Side-chain edits in a minibinder against a LuxR family regulator

The target is a LuxR family transcriptional regulator from Bacteroidota, possibly one domain of it: MSLNKSASRYMVAIADDHRLVAESLSHLINDIPGFEVILIGSNGKVLLDKLANSPTLPDIAILDINMPEMNGVATARQLSETYPNIRLLALSMNDDETSVIQMIRSGCRGYLLKDCTQSELQRAMTEILERGFYYSDFVTGKLIHTIHKEEKNPDQLVRLTEREMEFLKYAASEMTYKEIANSMKLSERTIDGYREALFEKLQVKSRVGLVLFAIRAGWVKADRT

The starting design is an 89-residue helical minibinder: SMTIKEKKEKYENVLARILIAFVKGKVEETYELLDEFGELMKGRVSDGEINHLKDIVIYVAEGGKNSRKLKYAFEELAAKLVEKIDEVD

In silico complex, binder last:
């Protein structure tokens, strides 16, 4: 049996410092069958205080990553430590790679842009609660390729070393692998090792897959000459 | 002569450069690379497939309202061409 065994109603908390946004999210979510917003915090500290005093804990918390006083990364980390059974969905105005990675490392299992539709929001919450994660096509689940639907392995997040990140950034350029090896002061055999490691970690089969990952992570920018 | 591994790496590199040039907005470079890829993959990738990608490049360069959807489509279609590279012997 899955998390969905009591799926007639999932309970939701929201942390967002924009009152209109939080109220709009609350209305959108309450209009979705099977979901109910039970807590709203204007920032992470307010949300944590309300959770400490709540007779009922939410199944999922939706966190704005750009909150004042206690940012979304710090809030996610503390929620993950204090309330490990609450699933976390991040909302962002931006999809920059650093913010996405930080929220994933802090325990978030999903990431959406704030301009998402009601359907996207419903899908994200449902997927996180039933399958353990949700990332839009733009921020792919390929950063987390070892996620087990309804299984006990939440610590199996994909982690790239700094050298793997450096290689990936070079691979997302016009350089040949030989040129990448020269730039990193490594042998071509060592570069082959990084490539194969990334193929496995990111569940891609080719350099094209690496490049597509980098594009969708926002690492490829228009040249300004 | 090139090994099978070396051929596949060459073809993958051209395809990766197509994606990079497209995202960077380098219309002429993207066209030239698409033509190069079409020639390298003659018999495995049709002129129709190449021309479809070229049509997307022009549409996006002109700033049409469907540009975001077509950018995504370009990326997916180009990535699927890797399957045809895997068939090179």
């Amino acid at each position: 049996m899955s998390l969905n065994k009591s799926a007639s109603r999932y309970m939701v908390a929201i942390a967002d410092d924009h009152r209109l946004v939080a109220e709009s999210l609350s209305h959108l979510i309450n209009d979705i069958p099977g979901f109910e917003v039970i807590l709203i915090g204007s920032n992470g500290k307010v949300l944590l205080d309300k959770l400490a005093n709540s007779p009922t804990l939410p199944d999922i918390a939706i966190l704005d990553i750009n909150m004042p006083e206690m940012n979304g990364v710090a809030t996610a980390r503390q929620l993950s430590e204090t309330y490990p059974n609450i699933r976390l969905l991040a909302l962002s105005m931006n999809d920059d790679e650093t913010s996405v990675i930080q929220m994933i490392r802090s325990g978030c299992r999903g990431y959406l842009l704030k301009d998402c539709t009601q359907s996207e929001l419903q899908r994200a919450m449902t997927e996180i609660l039933e399958r353990g994660f949700y990332y839009s096509d733009f921020v792919t689940g390929k950063l987390i390729h070892t996620i087990h639907k309804e299984e006990k392995n939440p610590d199996q997040l994909v982690r790239l070393t700094e050298r793997e990140m450096e290689f990936l950034k070079y691979a997302a350029s016009e350089m040949t692998y030989k040129e990448i090896a020269n730039s990193m002061k490594l042998s071509e055999r060592t570069i082959d090792g990084y490539r194969e490691a990334l193929f496995e970690k990111l569940q891609v089969k080719s350099r094209v897959g690496l490049v597509l990952f980098a594009i969708r992570a926002g690492w490829v920018k228009a040249d300004r000459t | 002569s090139m090994t099978i591994k070396e051929k596949k790496e060459k073809y993958e590199n051209v395809l990766a450069r197509i994606l990079i040039a497209f995202v960077k907005g380098k219309v002429e470079e993207t066209y030239e690379l698409l033509d190069e890829f079409g020639e390298l993959m003659k018999g495995r990738v049709s002129d129709g497939e190449i021309n479809h990608l070229k049509d997307i490049v022009i549409y996006v360069a002109e700033g049409g309202k469907n540009s975001r959807k077509l950018k995504y489509a370009f990326e997916e279609l180009a990535a699927k061409l890797v399957e045809k590279i895997d068939e090179v012997d």

Every structure and outcome here is a computed prediction, not a measurement.

The binder starts out resting on helices 1 and 4. Its Leu15, Ala16, Ile20 and Val23 cover a largely nonpolar target patch around Ala172, Val208, Val211, Ile215 and Val220. Binder Lys5 and Glu9 pair with target Asp192 and Arg195, while on helix 4 binder Glu75 and Glu76 pair with target Arg216. Each candidate edits the binder's parent sequence, the best design so far, and is ranked against it.

The first candidate changes tyrosine 72 to phenylalanine on helix 4, where the tyrosine only grazes target Arg216. The ranking is about the same, and the edit is dropped. Phenylalanine grazes the same arginine, so the hydroxyl seems to matter little in this pose.

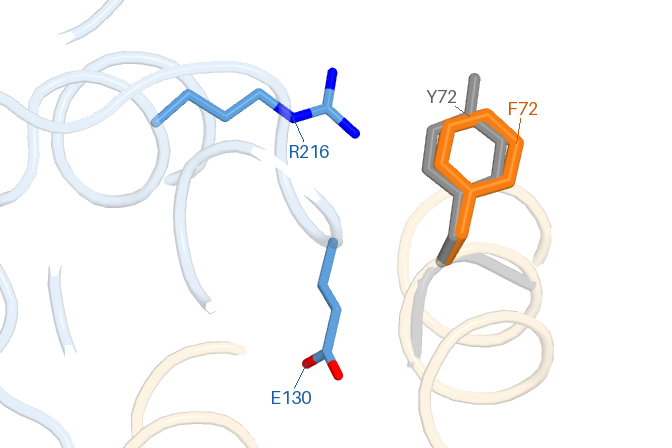
Tyrosine 72 to phenylalanine near target Glu130 and Arg216, with the old side chain gray, the new one orange and target residues blue. Throughout, dashed lines are the polar contacts of just the one model drawn; the description keeps to bonds found in a majority of the models.

Lysine 5 to leucine replaces a helix 1 residue that pairs with target Asp192 but lies near the like charge of target Arg195. Predicted affinity holds level, and Lys5 stays. Leucine finds no lasting contact, and binder Glu9 loses its salt bridge to Arg195. Lost attraction and relieved repulsion may offset each other.

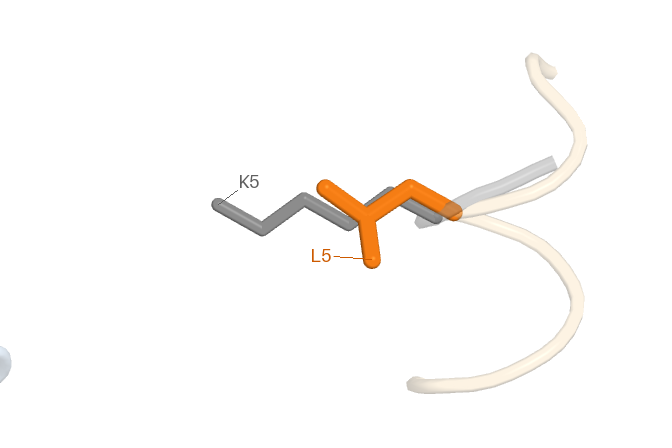
Lysine 5 to leucine, with no target residue near enough to draw.

Two helix 1 edits come together, valine 23 to tryptophan and lysine 24 to histidine. The valine rests against target Ile215 and Val220, the lysine against target Val220 and Asp223. This candidate ranks worse and is set aside. The binder can no longer be placed reliably. Bulky rings may crowd the patch, though neither edit can be blamed alone.

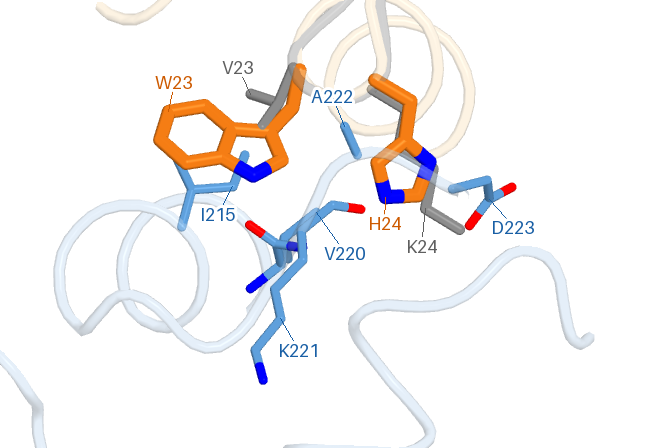
Valine 23 to tryptophan and lysine 24 to histidine, overlaid on the earlier pose by target Ile215, Val220 and Asp223.

Lysine 80 to glutamate reverses a charge on helix 4, at a position with no consistent target contact. Predicted affinity increases, and Glu80 enters the parent sequence. The glutamate has no regular partner either, but the binder shifts on the target. Direct contacts do not explain the gain; a longer-range electrostatic effect is possible.

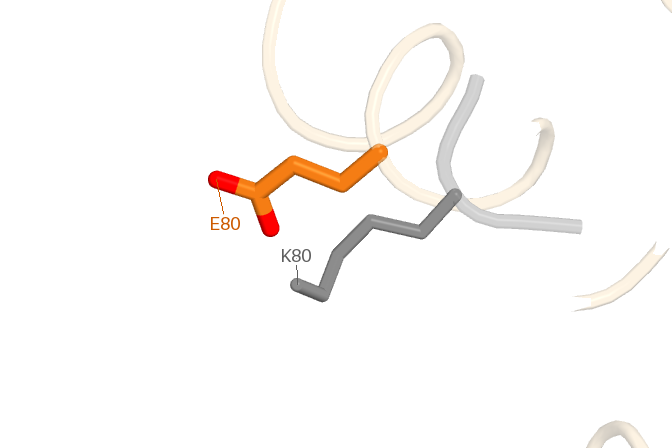
Lysine 80 to glutamate, with no target residue within drawing distance.

On helix 1, isoleucine 20 to histidine alters a side chain nestled against target Ala172, Ser173 and Val211. The candidate is predicted to bind worse, so Ile20 remains. No dependable pose emerges. A flat, polar ring probably fits this mostly nonpolar spot less well than a branched hydrocarbon.

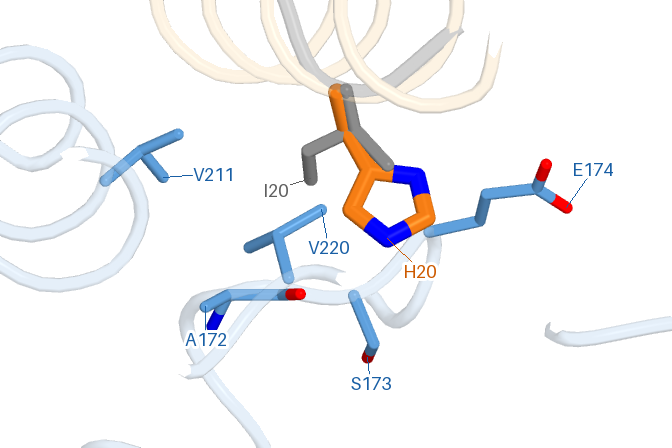
Isoleucine 20 to histidine, overlaid on the earlier pose among target Ala172, Ser173 and Val211.

Alanine 79 to isoleucine enlarges a helix 4 residue that just brushes target Val208 and Leu212. The ranking hardly moves, and the parent sequence stands. Isoleucine does settle against Leu212, but binder Tyr72 loses contact with target Arg216, perhaps an even trade.

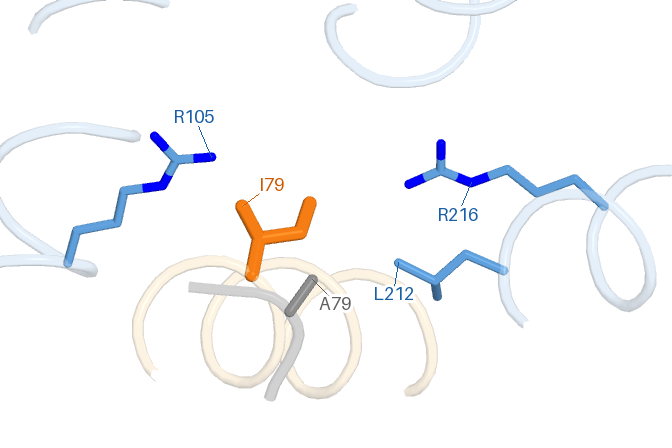
Alanine 79 to isoleucine beside target Arg105, Leu212 and Arg216.

Next is asparagine 13 to tyrosine on helix 1, where the asparagine hydrogen-bonds to target Arg207. The candidate ranks better and becomes the parent sequence. Tyrosine lies against target Glu174, Thr176 and Arg207 and hydrogen-bonds to the Glu174 backbone. The likely advantage is a broad ring for packing combined with a polar tip that reaches the main chain. Elsewhere, binder Glu76 gains a salt bridge to target Arg105, while binder Glu9 loses one to target Arg195.

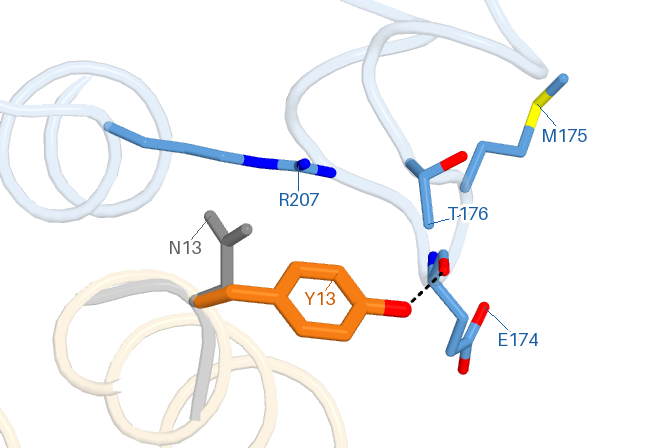
Asparagine 13 to tyrosine with target Glu174, Met175, Thr176 and Arg207.

Lysine 69 to valine shortens a helix 4 side chain lying on target Thr140 and Ile144. Predicted affinity increases, and the edit is carried forward. Valine meets target Thr140 and Leu143, and binder Asn66 and Arg68 now reach target Tyr135 and Ile144, respectively. This uncharged surface probably accepts a compact nonpolar group more readily than a charge that needs water around it.

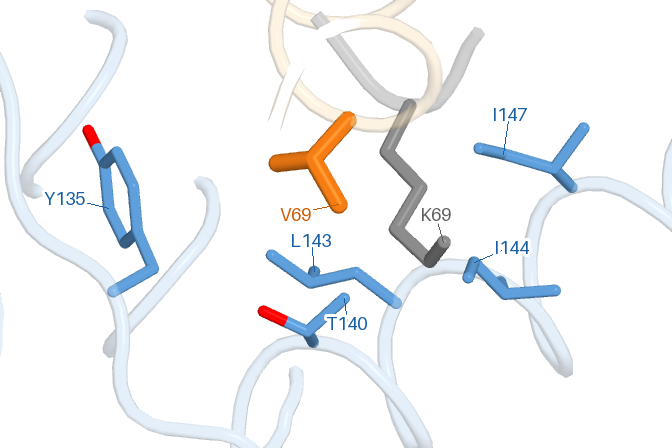
Lysine 69 to valine facing target Thr140, Leu143 and Ile144.

In the loop after helix 1, lysine 26 to serine replaces a salt-bridge partner of target Asp223. The candidate ranks about level and is not kept. Serine makes no persistent contact, while binder Asn66 gains a hydrogen bond to target Thr140. The bridge may be worth little, as is common for charge pairs exposed to water.

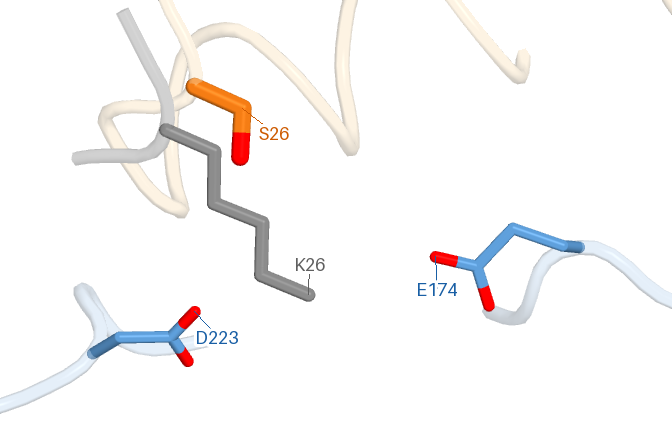
Lysine 26 to serine near target Glu174 and Asp223.

Isoleucine 4 to alanine trims a helix 1 residue with no regular target partner. Predicted affinity is essentially unchanged, and Ile4 stays. Alanine also lacks a partner, which suggests the position is peripheral. Binder Glu75 slips off target Leu212 at no apparent cost.

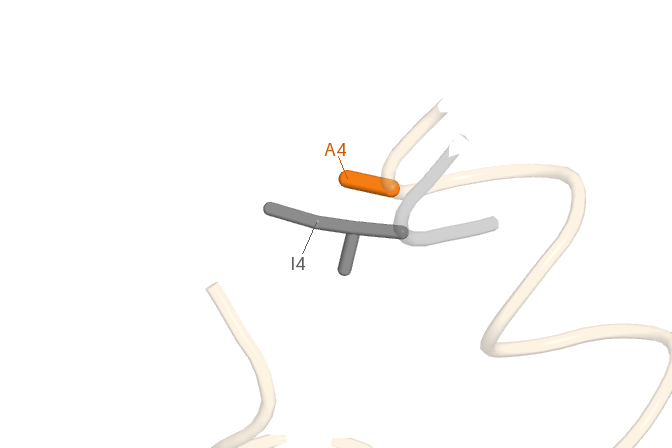
Isoleucine 4 to alanine, with no target residue close enough to show.

Leucine 19 to methionine changes a helix 1 residue in light contact with target Val208, Val211 and Ile215. The two sequences rank alike, so leucine is retained. Methionine presses against target Leu212 and Ile215, and binder Lys26, Tyr72 and Ala73 pick up contacts, though binder Glu75 leaves Leu212. The cost of ordering a flexible side chain may cancel the added packing.

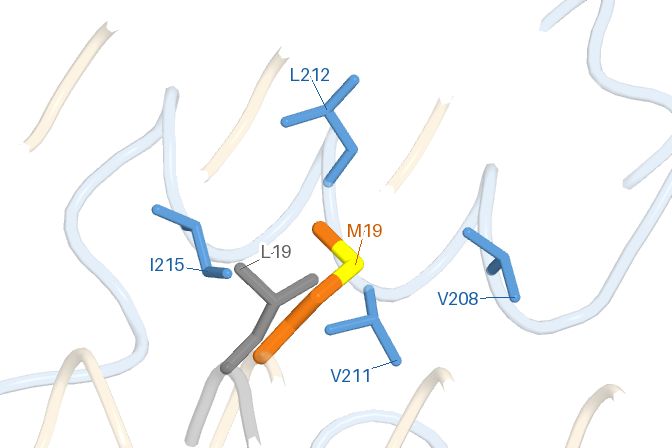
Leucine 19 to methionine among target Val208, Val211, Leu212 and Ile215.

Lysine 24 to arginine conserves the charge of a helix 1 residue that bridges to target Glu174 and leans on target Val220 and Asp223. The candidate is predicted to bind about as well, and Lys24 remains. Arginine keeps the bridge and the Asp223 contact, with a hydrogen bond between its backbone and that of Asp223. Either positive side chain appears to serve.

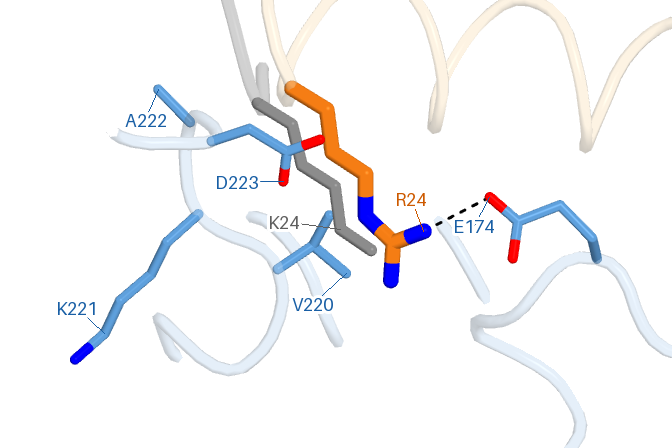
Lysine 24 to arginine beside target Glu174, Val220 and Asp223.

Glutamate 76 to leucine removes a helix 4 charge that pairs with target Arg105 and Arg216 but also sits close to target Glu150. This ranks better, and Leu76 joins the parent sequence. Leucine only skims target Ile101 and Arg105, while binder Arg68 gains a salt bridge to target Glu151. Relief of the repulsion from Glu150 may outweigh the lost bridges, so a charge is best judged by all its neighbors.

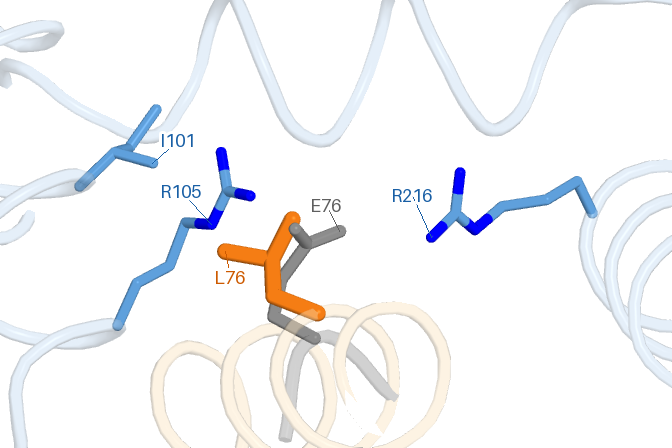
Glutamate 76 to leucine with target Ile101, Arg105 and Arg216.

On helix 3, isoleucine 56 to tryptophan is combined with tyrosine 59 to isoleucine. Both original residues lie against target Phe133. Predicted affinity decreases sharply, and neither edit is kept. Both replacements still touch Phe133, tryptophan also reaches target Ile104, and some contacts form elsewhere. However, binder His52 and Asp55 come away from Phe133, and Asp55 from target Arg109. The pair probably disturbs the fit around Phe133, but the two effects cannot be separated.

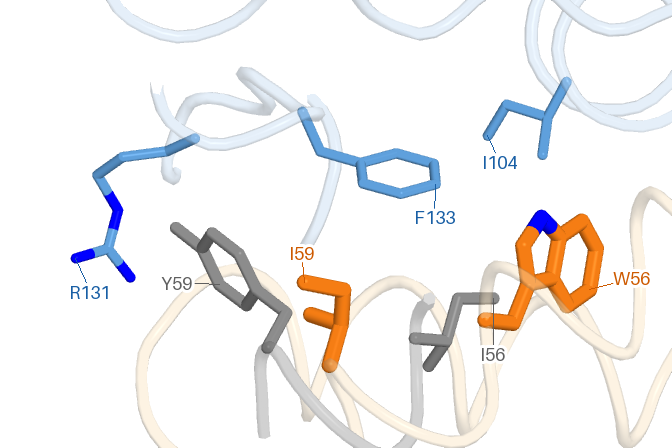
Isoleucine 56 to tryptophan and tyrosine 59 to isoleucine near target Ile104, Arg131 and Phe133.

Histidine 52 to isoleucine, also on helix 3, replaces a ring touching target Gly107, Arg109 and Phe133. There is no clear change in rank, and His52 stays. Isoleucine holds Arg109 and Phe133 and exchanges Gly107 for target Ile104, with other contacts gained and lost farther away. Covering this surface may matter more than having a ring here.

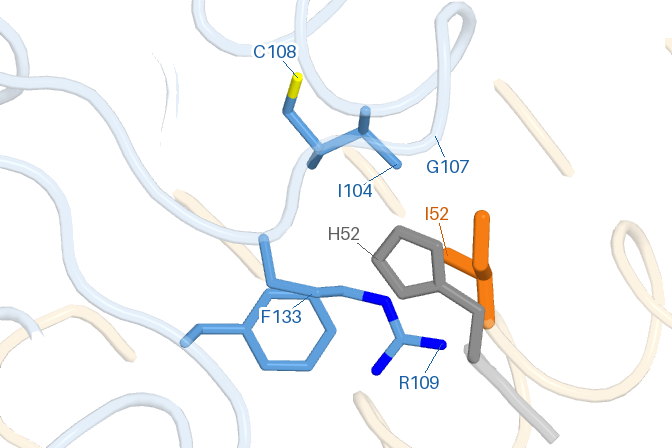
Histidine 52 to isoleucine by target Ile104, Gly107, Arg109 and Phe133.

Leucine 70 to tyrosine comes with alanine 79 to glutamate, both on helix 4. The leucine sits against target Phe133, and the alanine scarcely reaches target Leu212. The candidate is predicted to bind better, and both edits are kept. Tyr70 retains Phe133, adds target Tyr135 and hydrogen-bonds to its backbone, which binder Asn66 gives up as it moves against target Thr140. Glu79 rests on Leu212 and forms salt bridges to target Arg105 and Arg216. Aromatic packing, charge pairing or both could account for the gain, since neither edit is tested alone.

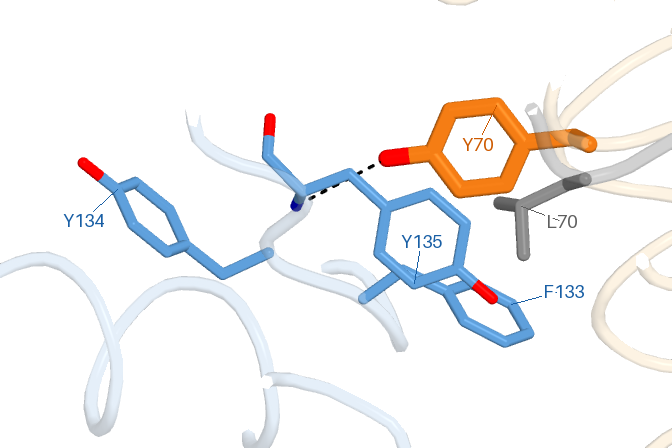
Leucine 70 to tyrosine alongside target Phe133, Tyr134 and Tyr135.

That candidate is the best overall, carrying Tyr13, Val69, Tyr70, Leu76, Glu79 and Glu80. It ranks far better than the starting design, and its interface is predicted with confidence.

Its sequence is: SMTIKEKKEKYEYVLARILIAFVKGKVEETYELLDEFGELMKGRVSDGEINHLKDIVIYVAEGGKNSRVYKYAFELLAEELVEKIDEVD

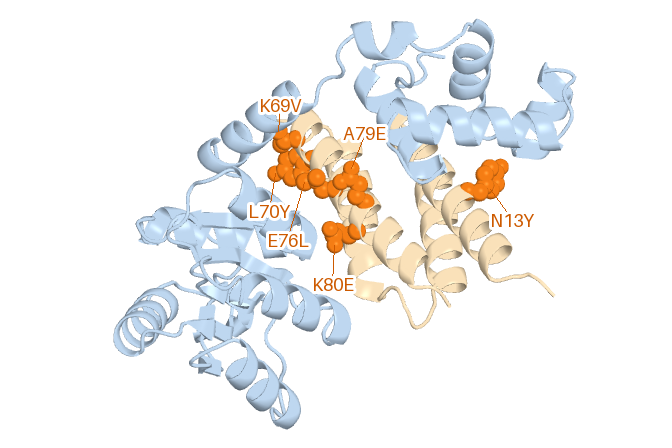
The whole final complex, with the target pale blue, the binder pale orange and side chains that differ from the start as orange spheres.

The predictions favor a binder that covers this target's nonpolar patches with closely fitted side chains. On helix 1, that means aliphatic residues at 15, 19, 20 and 23 over the target surface from Val208 to Val220, and a tyrosine at 13 reaching the backbone of target Glu174. Binder Ile56 and Tyr59, joined by residues 52, 55 and 70, surround target Phe133.

On helix 4, the predictions favor a small nonpolar residue at 69, leucine over glutamate at 76, and glutamate over lysine at 80, which in the final model pairs with target Arg77 and Arg105. Binder Tyr70 and Glu79 are favored as a pair, facing target Tyr135 and target Arg105 and Arg216, respectively. The predictions argue against histidine at 20, the two bulky rings at 23 and 24, and above all tryptophan at 56 combined with isoleucine at 59.